# Side-chain replacements in an antibody against MqsR

MqsR is a bacterial mRNA interferase, a toxin that cleaves messenger RNA. The site addressed here spans several short strands, their neighbouring loops and parts of the helices. The binder is an antibody Fv, with residues numbered sequentially along each chain. All structures and binding outcomes are computed, and none is measured.

Target sequence: MEKNKPHCPLQRVKELISEGRFNMTKTATASAAALDFTEEAVMQELLALNRGEFYKSMTTYNNHKVWQDVYRHASAVGMLYVKLTVIEDVLLVSFKELKNDLS

Starting heavy (VH) and light (VL) chains: VH: QVQLQESGPGLVKPSQTLSLSCTVSGGSVSISSNAWSWIRQYPGKGLEWIGYIIAGRGTIYNPSLKSRITISQHTSENQFSLKLNSVTVADTAVYYCARVQFTDDLQVILDIWGQGTMVTVSS VL: QSVLTQPPSASGSPGQSVTISCTGTSSDVSEDGLVSWYQHHPGKAPKLIISENSIRPSGVPDRFSGSKSGNTASLTVSGLQAEDEAEYYCSSTIGELYVVFGGGTKLTVL

Structure prediction before any mutation:
Amino acid sequence: MEKNKPHCPLQRVKELISEGRFNMTKTATASAAALDFTEEAVMQELLALNRGEFYKSMTTYNNHKVWQDVYRHASAVGMLYVKLTVIEDVLLVSFKELKNDLS
Amino acid sequence: QVQLQESGPGLVKPSQTLSLSCTVSGGSVSISSNAWSWIRQYPGKGLEWIGYIIAGRGTIYNPSLKSRITISQHTSENQFSLKLNSVTVADTAVYYCARVQFTDDLQVILDIWGQGTMVTVSS
Amino acid sequence: QSVLTQPPSASGSPGQSVTISCTGTSSDVSEDGLVSWYQHHPGKAPKLIISENSIRPSGVPDRFSGSKSGNTASLTVSGLQAEDEAEYYCSSTIGELYVVFGGGTKLTVL
């Protein structure tokens, strides 16, 4: 399922990150490292997100109760596809180069 | 290589608080890509997930136990803990700690487990 | 009344194949659901043997395989060996990232 509104307000996302309430999936960690981002650098990019970069919110294919907010983020290394969910803390699910977004 | 070991009292009286610790070795409890779970197995029955703590303070608890559970991370001891309040005989079980990995499809995988510790609730 | 239903027992002779089923009994584990499997020898640490229907972690023998069709996941143990005698639990992630287990299957090697 998809919707055009953030499931978690960006201000709340940033509050959680600033409190150190942040985690990454294994894939997000590997992708960030391939782009030469440390965890701290990833957190700084998330704190730099703005509302205009919000793209969509979506559920996982296999679970319609968990929403993920997607941002197309302009960074110093180019456009990034950023996907996150908030379950108590922020969980970064994707942090990768923005490519053909037909996927 | 990451290893987990449970510790705590083997016997707890009804109405008291059960307190268990899990010691992490070969890795750090504070690694942000990990979460840390408690699971139990009743005598002669199956496994029941209790909850997990995501690095820092985020906790996800089994709704059936949520009102009685506290899971905490203790970075200086490289441990995480379980407190279960107001125990009864029904809380008699083998308790396991485990490492959580989140997959790309947001599945919770318990990829490393401890050996388990038996807790008996009895007068 | 587990969300995931397994047979309570299964058996086979050395060298044979045994399949253990795990069926979702509610909408929480549908055709699109992902199921993982754990092996547990009593007195020892449980071990992840299959993740997300069919992925075998490093170090798990290839005689263990998993699949899913519709609401039913299957764990197949081929070339049965005595050490395969254990309890087997399916698991899935539901709701707000809650973990559920099946009731477990006691595999006996005859």

Each design is made from, and compared with, the best so far, called the parent sequence.

## 1. Heavy L110F

Heavy L110F is predicted to diminish binding. The leucine, in CDR-H3, has no steady target contact, and the variant cannot be placed reliably. Contacts do not explain this, though the larger ring may disturb the loop's own packing.

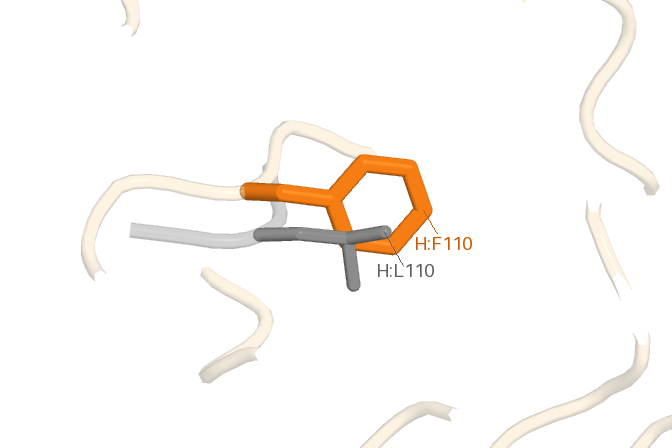
Heavy L110F has no target residue close enough to draw; close-ups show old side chains gray, new ones orange and target residues blue. In every panel, a dashed line is a polar contact in that particular model; the description keeps to bonds found in a majority of the models.

## 2. Heavy G58L, T103L and Q107D with light G95R

With heavy G58L, T103L and Q107D plus light G95R, predicted affinity decreases. In the parent sequence, the backbones of heavy G58 and light G95 hydrogen-bond to target D89 and N63 respectively, while heavy T103 and Q107 only graze the target. No dependable pose emerges. Bulky side chains may crowd the glycine sites, but no replacement is isolated.

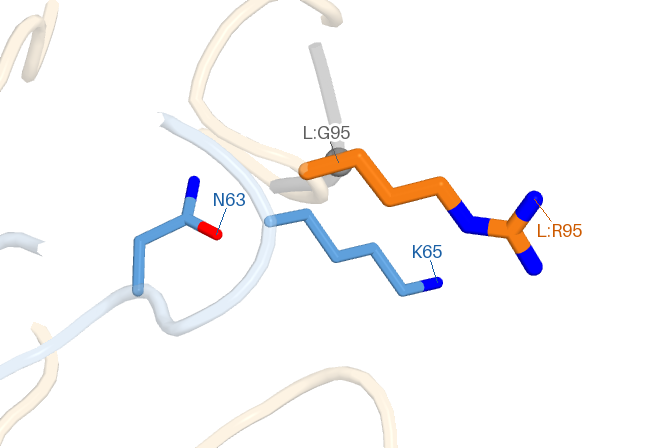
Light G95R, laid onto the earlier pose, is shown with target N63 and K65.

## 3. Heavy Q107D

The modelled interaction gets weaker with heavy Q107D alone. This CDR-H3 glutamine only brushes target N62, and the variant's placement is uncertain. So slight a contact explains little; a shorter, charged side chain may unsettle the loop.

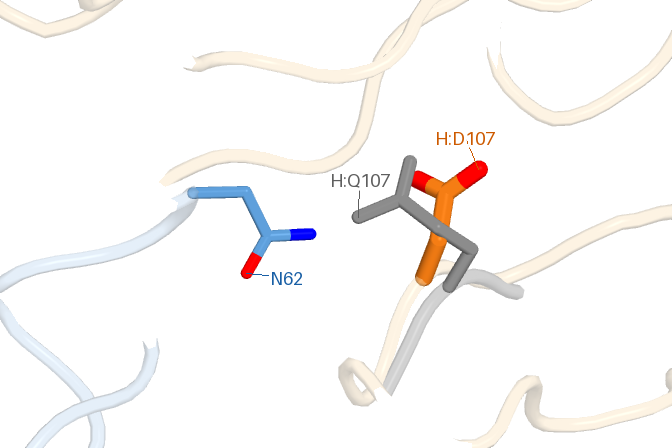
Heavy Q107D is shown with target N62.

## 4. Heavy S32D with light L34R, G95S and E96R

Heavy S32D with light L34R, G95S and E96R is predicted to diminish binding. Heavy S32, in CDR-H1, hydrogen-bonds to target N23 and E39, and light L34 rests against target N62. The variant has no settled pose. Aspartate could repel target E39, although the light-chain replacements may also contribute.

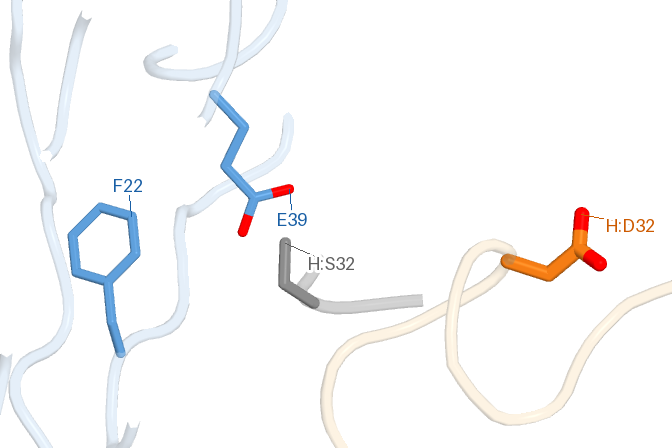
Heavy S32D, laid onto the earlier pose, is shown with target F22 and E39.

## 5. Heavy A55N with light E96Y

Predicted affinity decreases for heavy A55N with light E96Y. Heavy A55, in CDR-H2, lightly touches target G20, F22, N23 and D89, and light E96 skims target V66 and I87. Both new residues are larger and may lack room, but no reliable complex is available to show this.

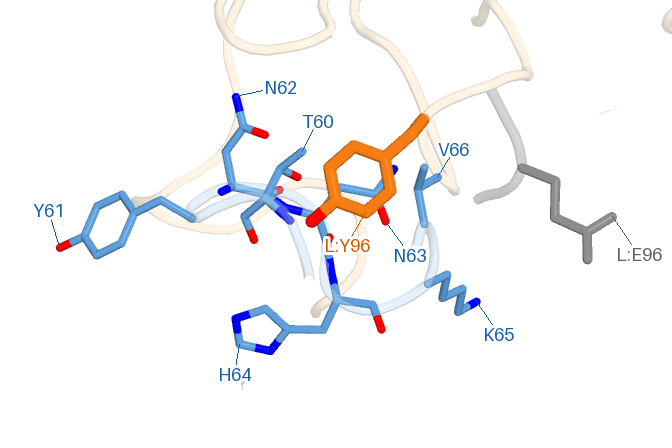
Light E96Y, laid onto the earlier pose, is shown with target T60 through V66.

## 6. Heavy S32R, N34Q and A55N with light G95D

Combining heavy S32R, N34Q and A55N with light G95D makes the modelled interaction weaker. Heavy S32 and N34 both hydrogen-bond to target N23 through their backbones, as light G95 does to target N63. The variant's position is unresolved, and the loss cannot be assigned to any one replacement.

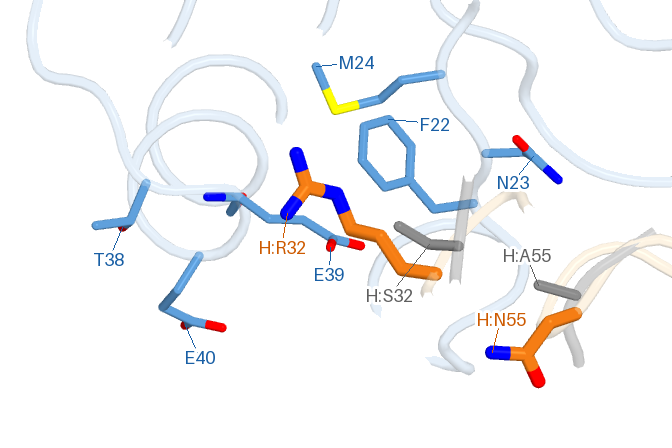
Heavy A55N and S32R, laid onto the earlier pose, are shown with target F22 through M24 and T38 through E40.

## 7. Heavy A55G, I60R and L106I with light G95S

Heavy A55G, I60R and L106I with light G95S are predicted to diminish binding. Heavy I60 lies against target I87 and E88, and heavy L106 nestles among target T60, V66, Q68, T85 and V93. No convincing pose is found. Added charge or altered branching could spoil this packing, though neither is tested alone.

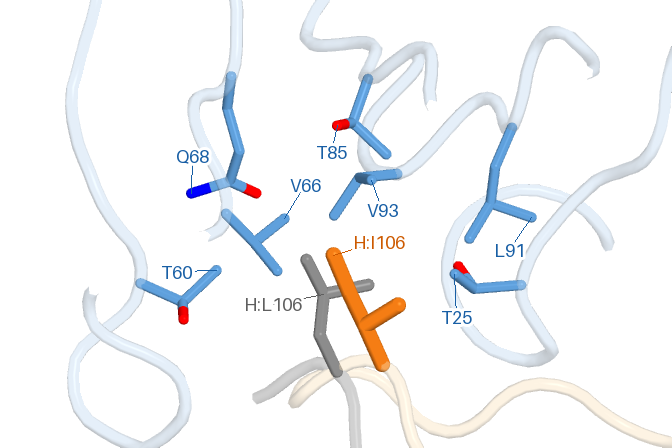
Heavy L106I is shown with target residues including T60, V66, T85 and V93.

## 8. Heavy F102Y with light D32N

Heavy F102Y with light D32N is predicted to boost binding. The tyrosine keeps the phenylalanine's packing on target L91. In CDR-L1, the asparagine still lies against target Y61 and adds a hydrogen bond to it, while heavy N34 loses its backbone bond to target N23. The new bond plausibly helps, but the effects are not separated. Both replacements enter the parent sequence.

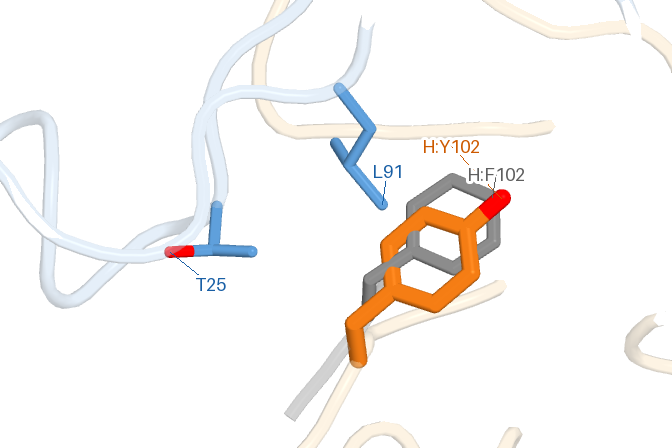
Heavy F102Y is shown with target T25 and L91.

## 9. Heavy L106Q with light I94S

Predicted affinity decreases sharply with heavy L106Q and light I94S. Heavy L106 sits against target T60 and V93, whereas light I94 only grazes target N63. The variant cannot be positioned with confidence. A polar amide may suit the leucine's largely nonpolar surroundings poorly, though the serine could also matter.

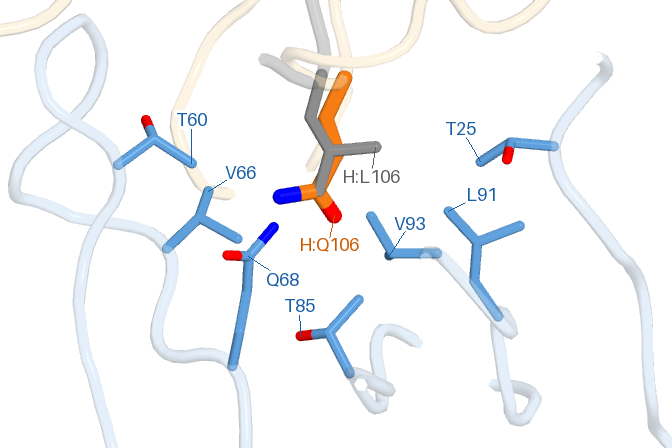
Heavy L106Q is shown with target residues including T60, V66, T85 and V93.

## 10. Heavy S33E with light G95T

The modelled interaction gets much weaker with heavy S33E and light G95T. Heavy S33 brushes target M24, K26 and T29, and the light G95 backbone bonds to target N63. Despite the prospect of pairing glutamate with target K26, no reliable pose results. Either larger side chain may crowd its site.

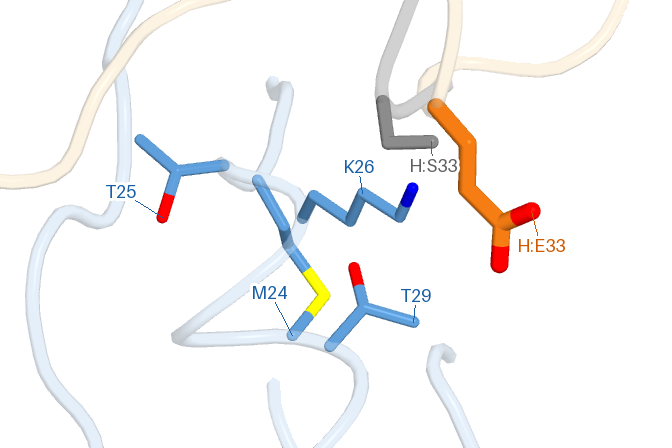
Heavy S33E, laid onto the earlier pose, is shown with target M24, T25, K26 and T29.

## 11. Heavy and light chains with light E96Y alone

Light E96Y is predicted to diminish binding greatly. This CDR-L3 glutamate now packs against target I87, and the variant has no dependable placement. The replacement, also present in design 5, is thus unfavorable by itself, perhaps because a rigid ring cannot fit where the flexible glutamate does.

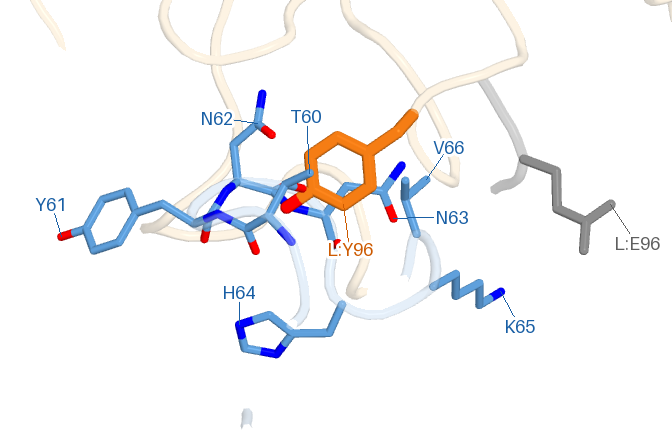
Light E96Y, laid onto the earlier pose, is shown with target T60 through V66.

## 12. Heavy G56S

With heavy G56S, predicted affinity increases substantially. The CDR-H2 glycine has no steady contact. Serine packs against target R21, bonds to target N23 through its backbone, and adds side-chain hydrogen bonds to target N23 and D89. A small hydroxyl appears well suited to bridging these polar groups.

Elsewhere, heavy S32 gains a bond to the target M24 backbone, heavy S33 meets target K26, and heavy D105 gains a bond to target N62, while heavy R57 loses its packing on target R21. The serine joins the parent sequence.

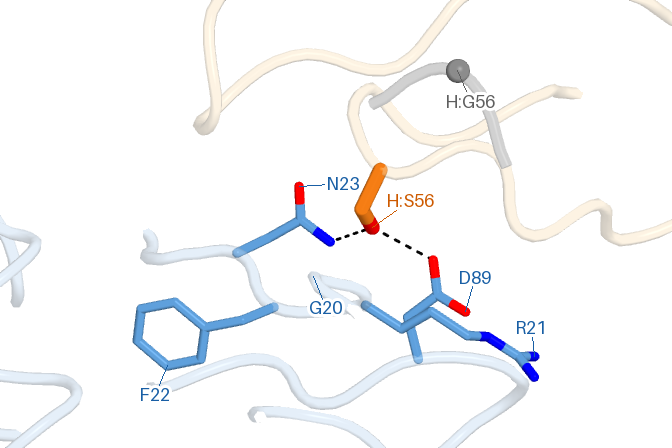
Heavy G56S, with the old binder laid onto the new pose, is shown with target G20 through N23 and D89.

## 13. Heavy D105N

Heavy D105N makes the modelled interaction far weaker. This CDR-H3 aspartate packs on target T60 and Y61 and hydrogen-bonds to the backbone of target Y61 and N62 and the side chain of N62. The variant finds no clear pose. Asparagine is similar in size but swaps an accepting oxygen for a donor and removes the charge, suggesting that this loop needs the carboxylate.

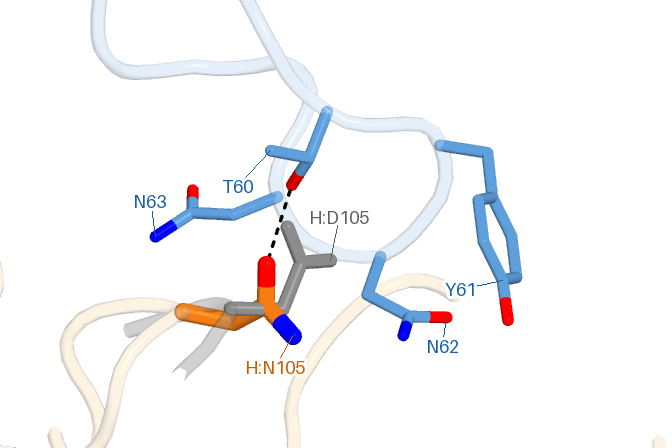
Heavy D105N is shown with target T60 through N63.

## 14. Heavy D105Y with light L97A

Heavy D105Y with light L97A is predicted to diminish binding severely. Tyrosine removes the carboxylate that holds target Y61 and N62, and alanine shortens a side chain that covers target V66 and I87. The pose is undetermined, and either change could be responsible.

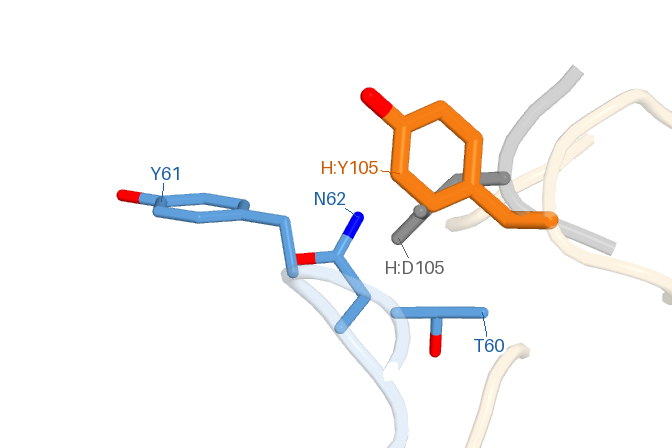
Heavy D105Y is shown with target T60, Y61 and N62.

## 15. Heavy G58R with light G33S, I94Y and L97I

Predicted affinity decreases steeply for heavy G58R with light G33S, I94Y and L97I. Light G33 and I94 make only glancing contacts, but heavy G58 bonds to target D89 and light L97 packs on target V66 and I87. No trustworthy pose emerges. As in design 2, heavy position 58 may need glycine's compactness, although the evidence is again confounded.

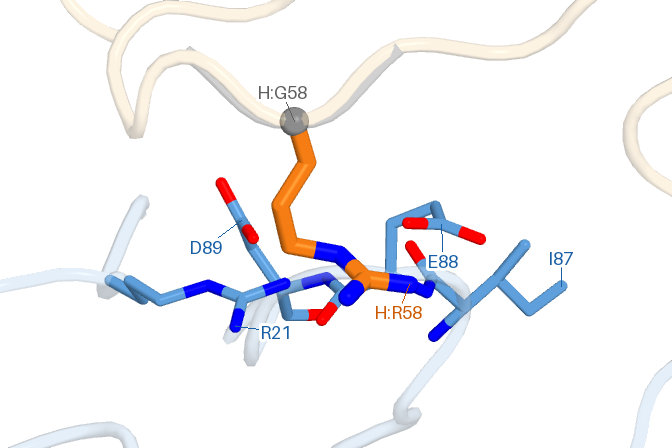
Heavy G58R, laid onto the earlier pose, is shown with target R21, I87, E88 and D89.

## 16. Heavy D105N with light G33N

The modelled interaction gets much weaker with heavy D105N and light G33N. Light G33 merely brushes target N62, whereas heavy D105 is hydrogen-bonded to it, and the variant cannot be placed securely. Design 13 suggests that losing the aspartate suffices to explain this.

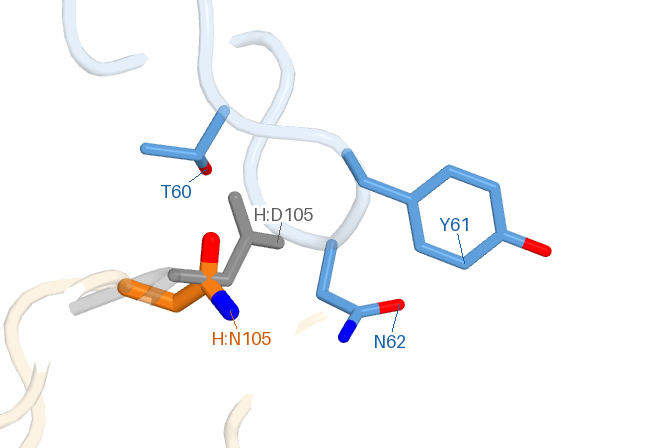
Heavy D105N is shown with target T60, Y61 and N62.

## 17. Heavy I31V, S32R and R57N with light G33N

Heavy I31V, S32R and R57N with light G33N are predicted to boost binding. Heavy S32 bonds only to the target M24 backbone. Arginine forms a salt bridge with target E39, bonds to the backbones of target F22 and M24, and packs along target F22, N23 and E39. Heavy S56 also gains packing on target F22.

Heavy V31 has no steady contact, and heavy N57 and light N33 remain marginal, like the residues they replace. The arginine is therefore the likeliest contributor, though it is not isolated, and its companions in design 6 may have masked a benefit. All four replacements enter the parent sequence.

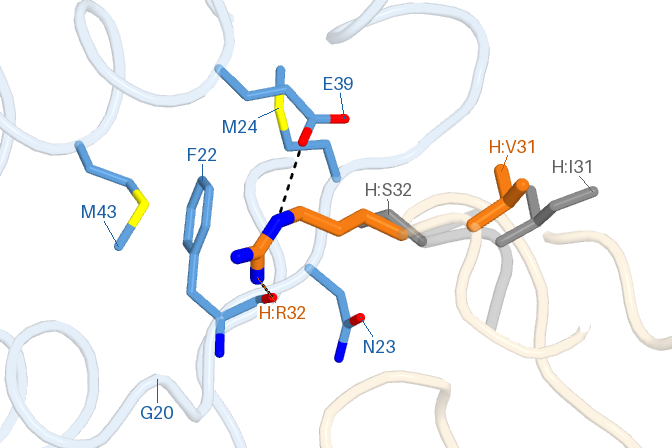
Heavy S32R and I31V are shown with target G20, F22, N23, M24, E39 and M43.

## 18. Heavy D105N with light D28E

With heavy D105N and light D28E, predicted affinity decreases sharply. Light D28, salt-bridged to target K65 at the start, no longer has a steady contact, while heavy D105 still grips target Y61 and N62. No reliable pose is obtained, and the missing carboxylate at heavy position 105 is again the probable cause.

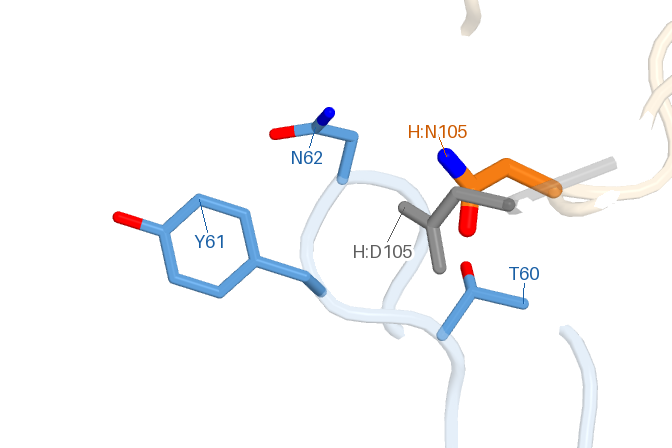
Heavy D105N is shown with target T60, Y61 and N62.

## What the predictions favor

Design 17 is the best overall, with a confidently modelled interface and much higher predicted affinity than the start. It carries heavy I31V, S32R, G56S, R57N and F102Y with light D32N and G33N.

Final sequence: VH: QVQLQESGPGLVKPSQTLSLSCTVSGGSVSVRSNAWSWIRQYPGKGLEWIGYIIASNGTIYNPSLKSRITISQHTSENQFSLKLNSVTVADTAVYYCARVQYTDDLQVILDIWGQGTMVTVSS VL: QSVLTQPPSASGSPGQSVTISCTGTSSDVSENNLVSWYQHHPGKAPKLIISENSIRPSGVPDRFSGSKSGNTASLTVSGLQAEDEAEYYCSSTIGELYVVFGGGTKLTVL

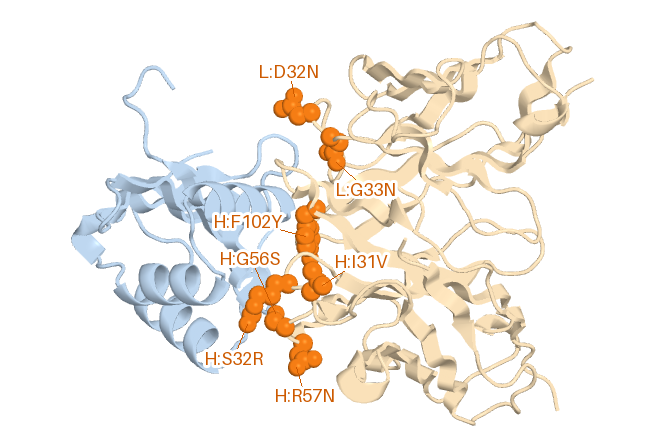
The final complex shows the target in pale blue, the binder in pale orange and side chains that differ from the start as orange spheres.

The predictions most clearly favor a small hydroxyl at heavy 56, between target N23 and D89, and a carboxylate at heavy 105, against target Y61 and N62. Combined replacements also support a long, positive side chain at heavy 32 facing target E39, and a neutral amide at light 32 beside target Y61.

The modelled interface further rests on heavy D104 bonding to target T27, an aromatic ring at heavy 102 on target L91, and aliphatic side chains at heavy 60, heavy 106 and light 97 covering target V66, I87 and V93. Glycines at heavy 58 and light 95 supply backbone bonds and appear worth keeping, although neither is replaced alone.

The predictions disfavor heavy D105N, Q107D and L110F and light E96Y, each tested singly. Of these, heavy Q107D and L110F caution that a position with little or no target contact is not necessarily free to change.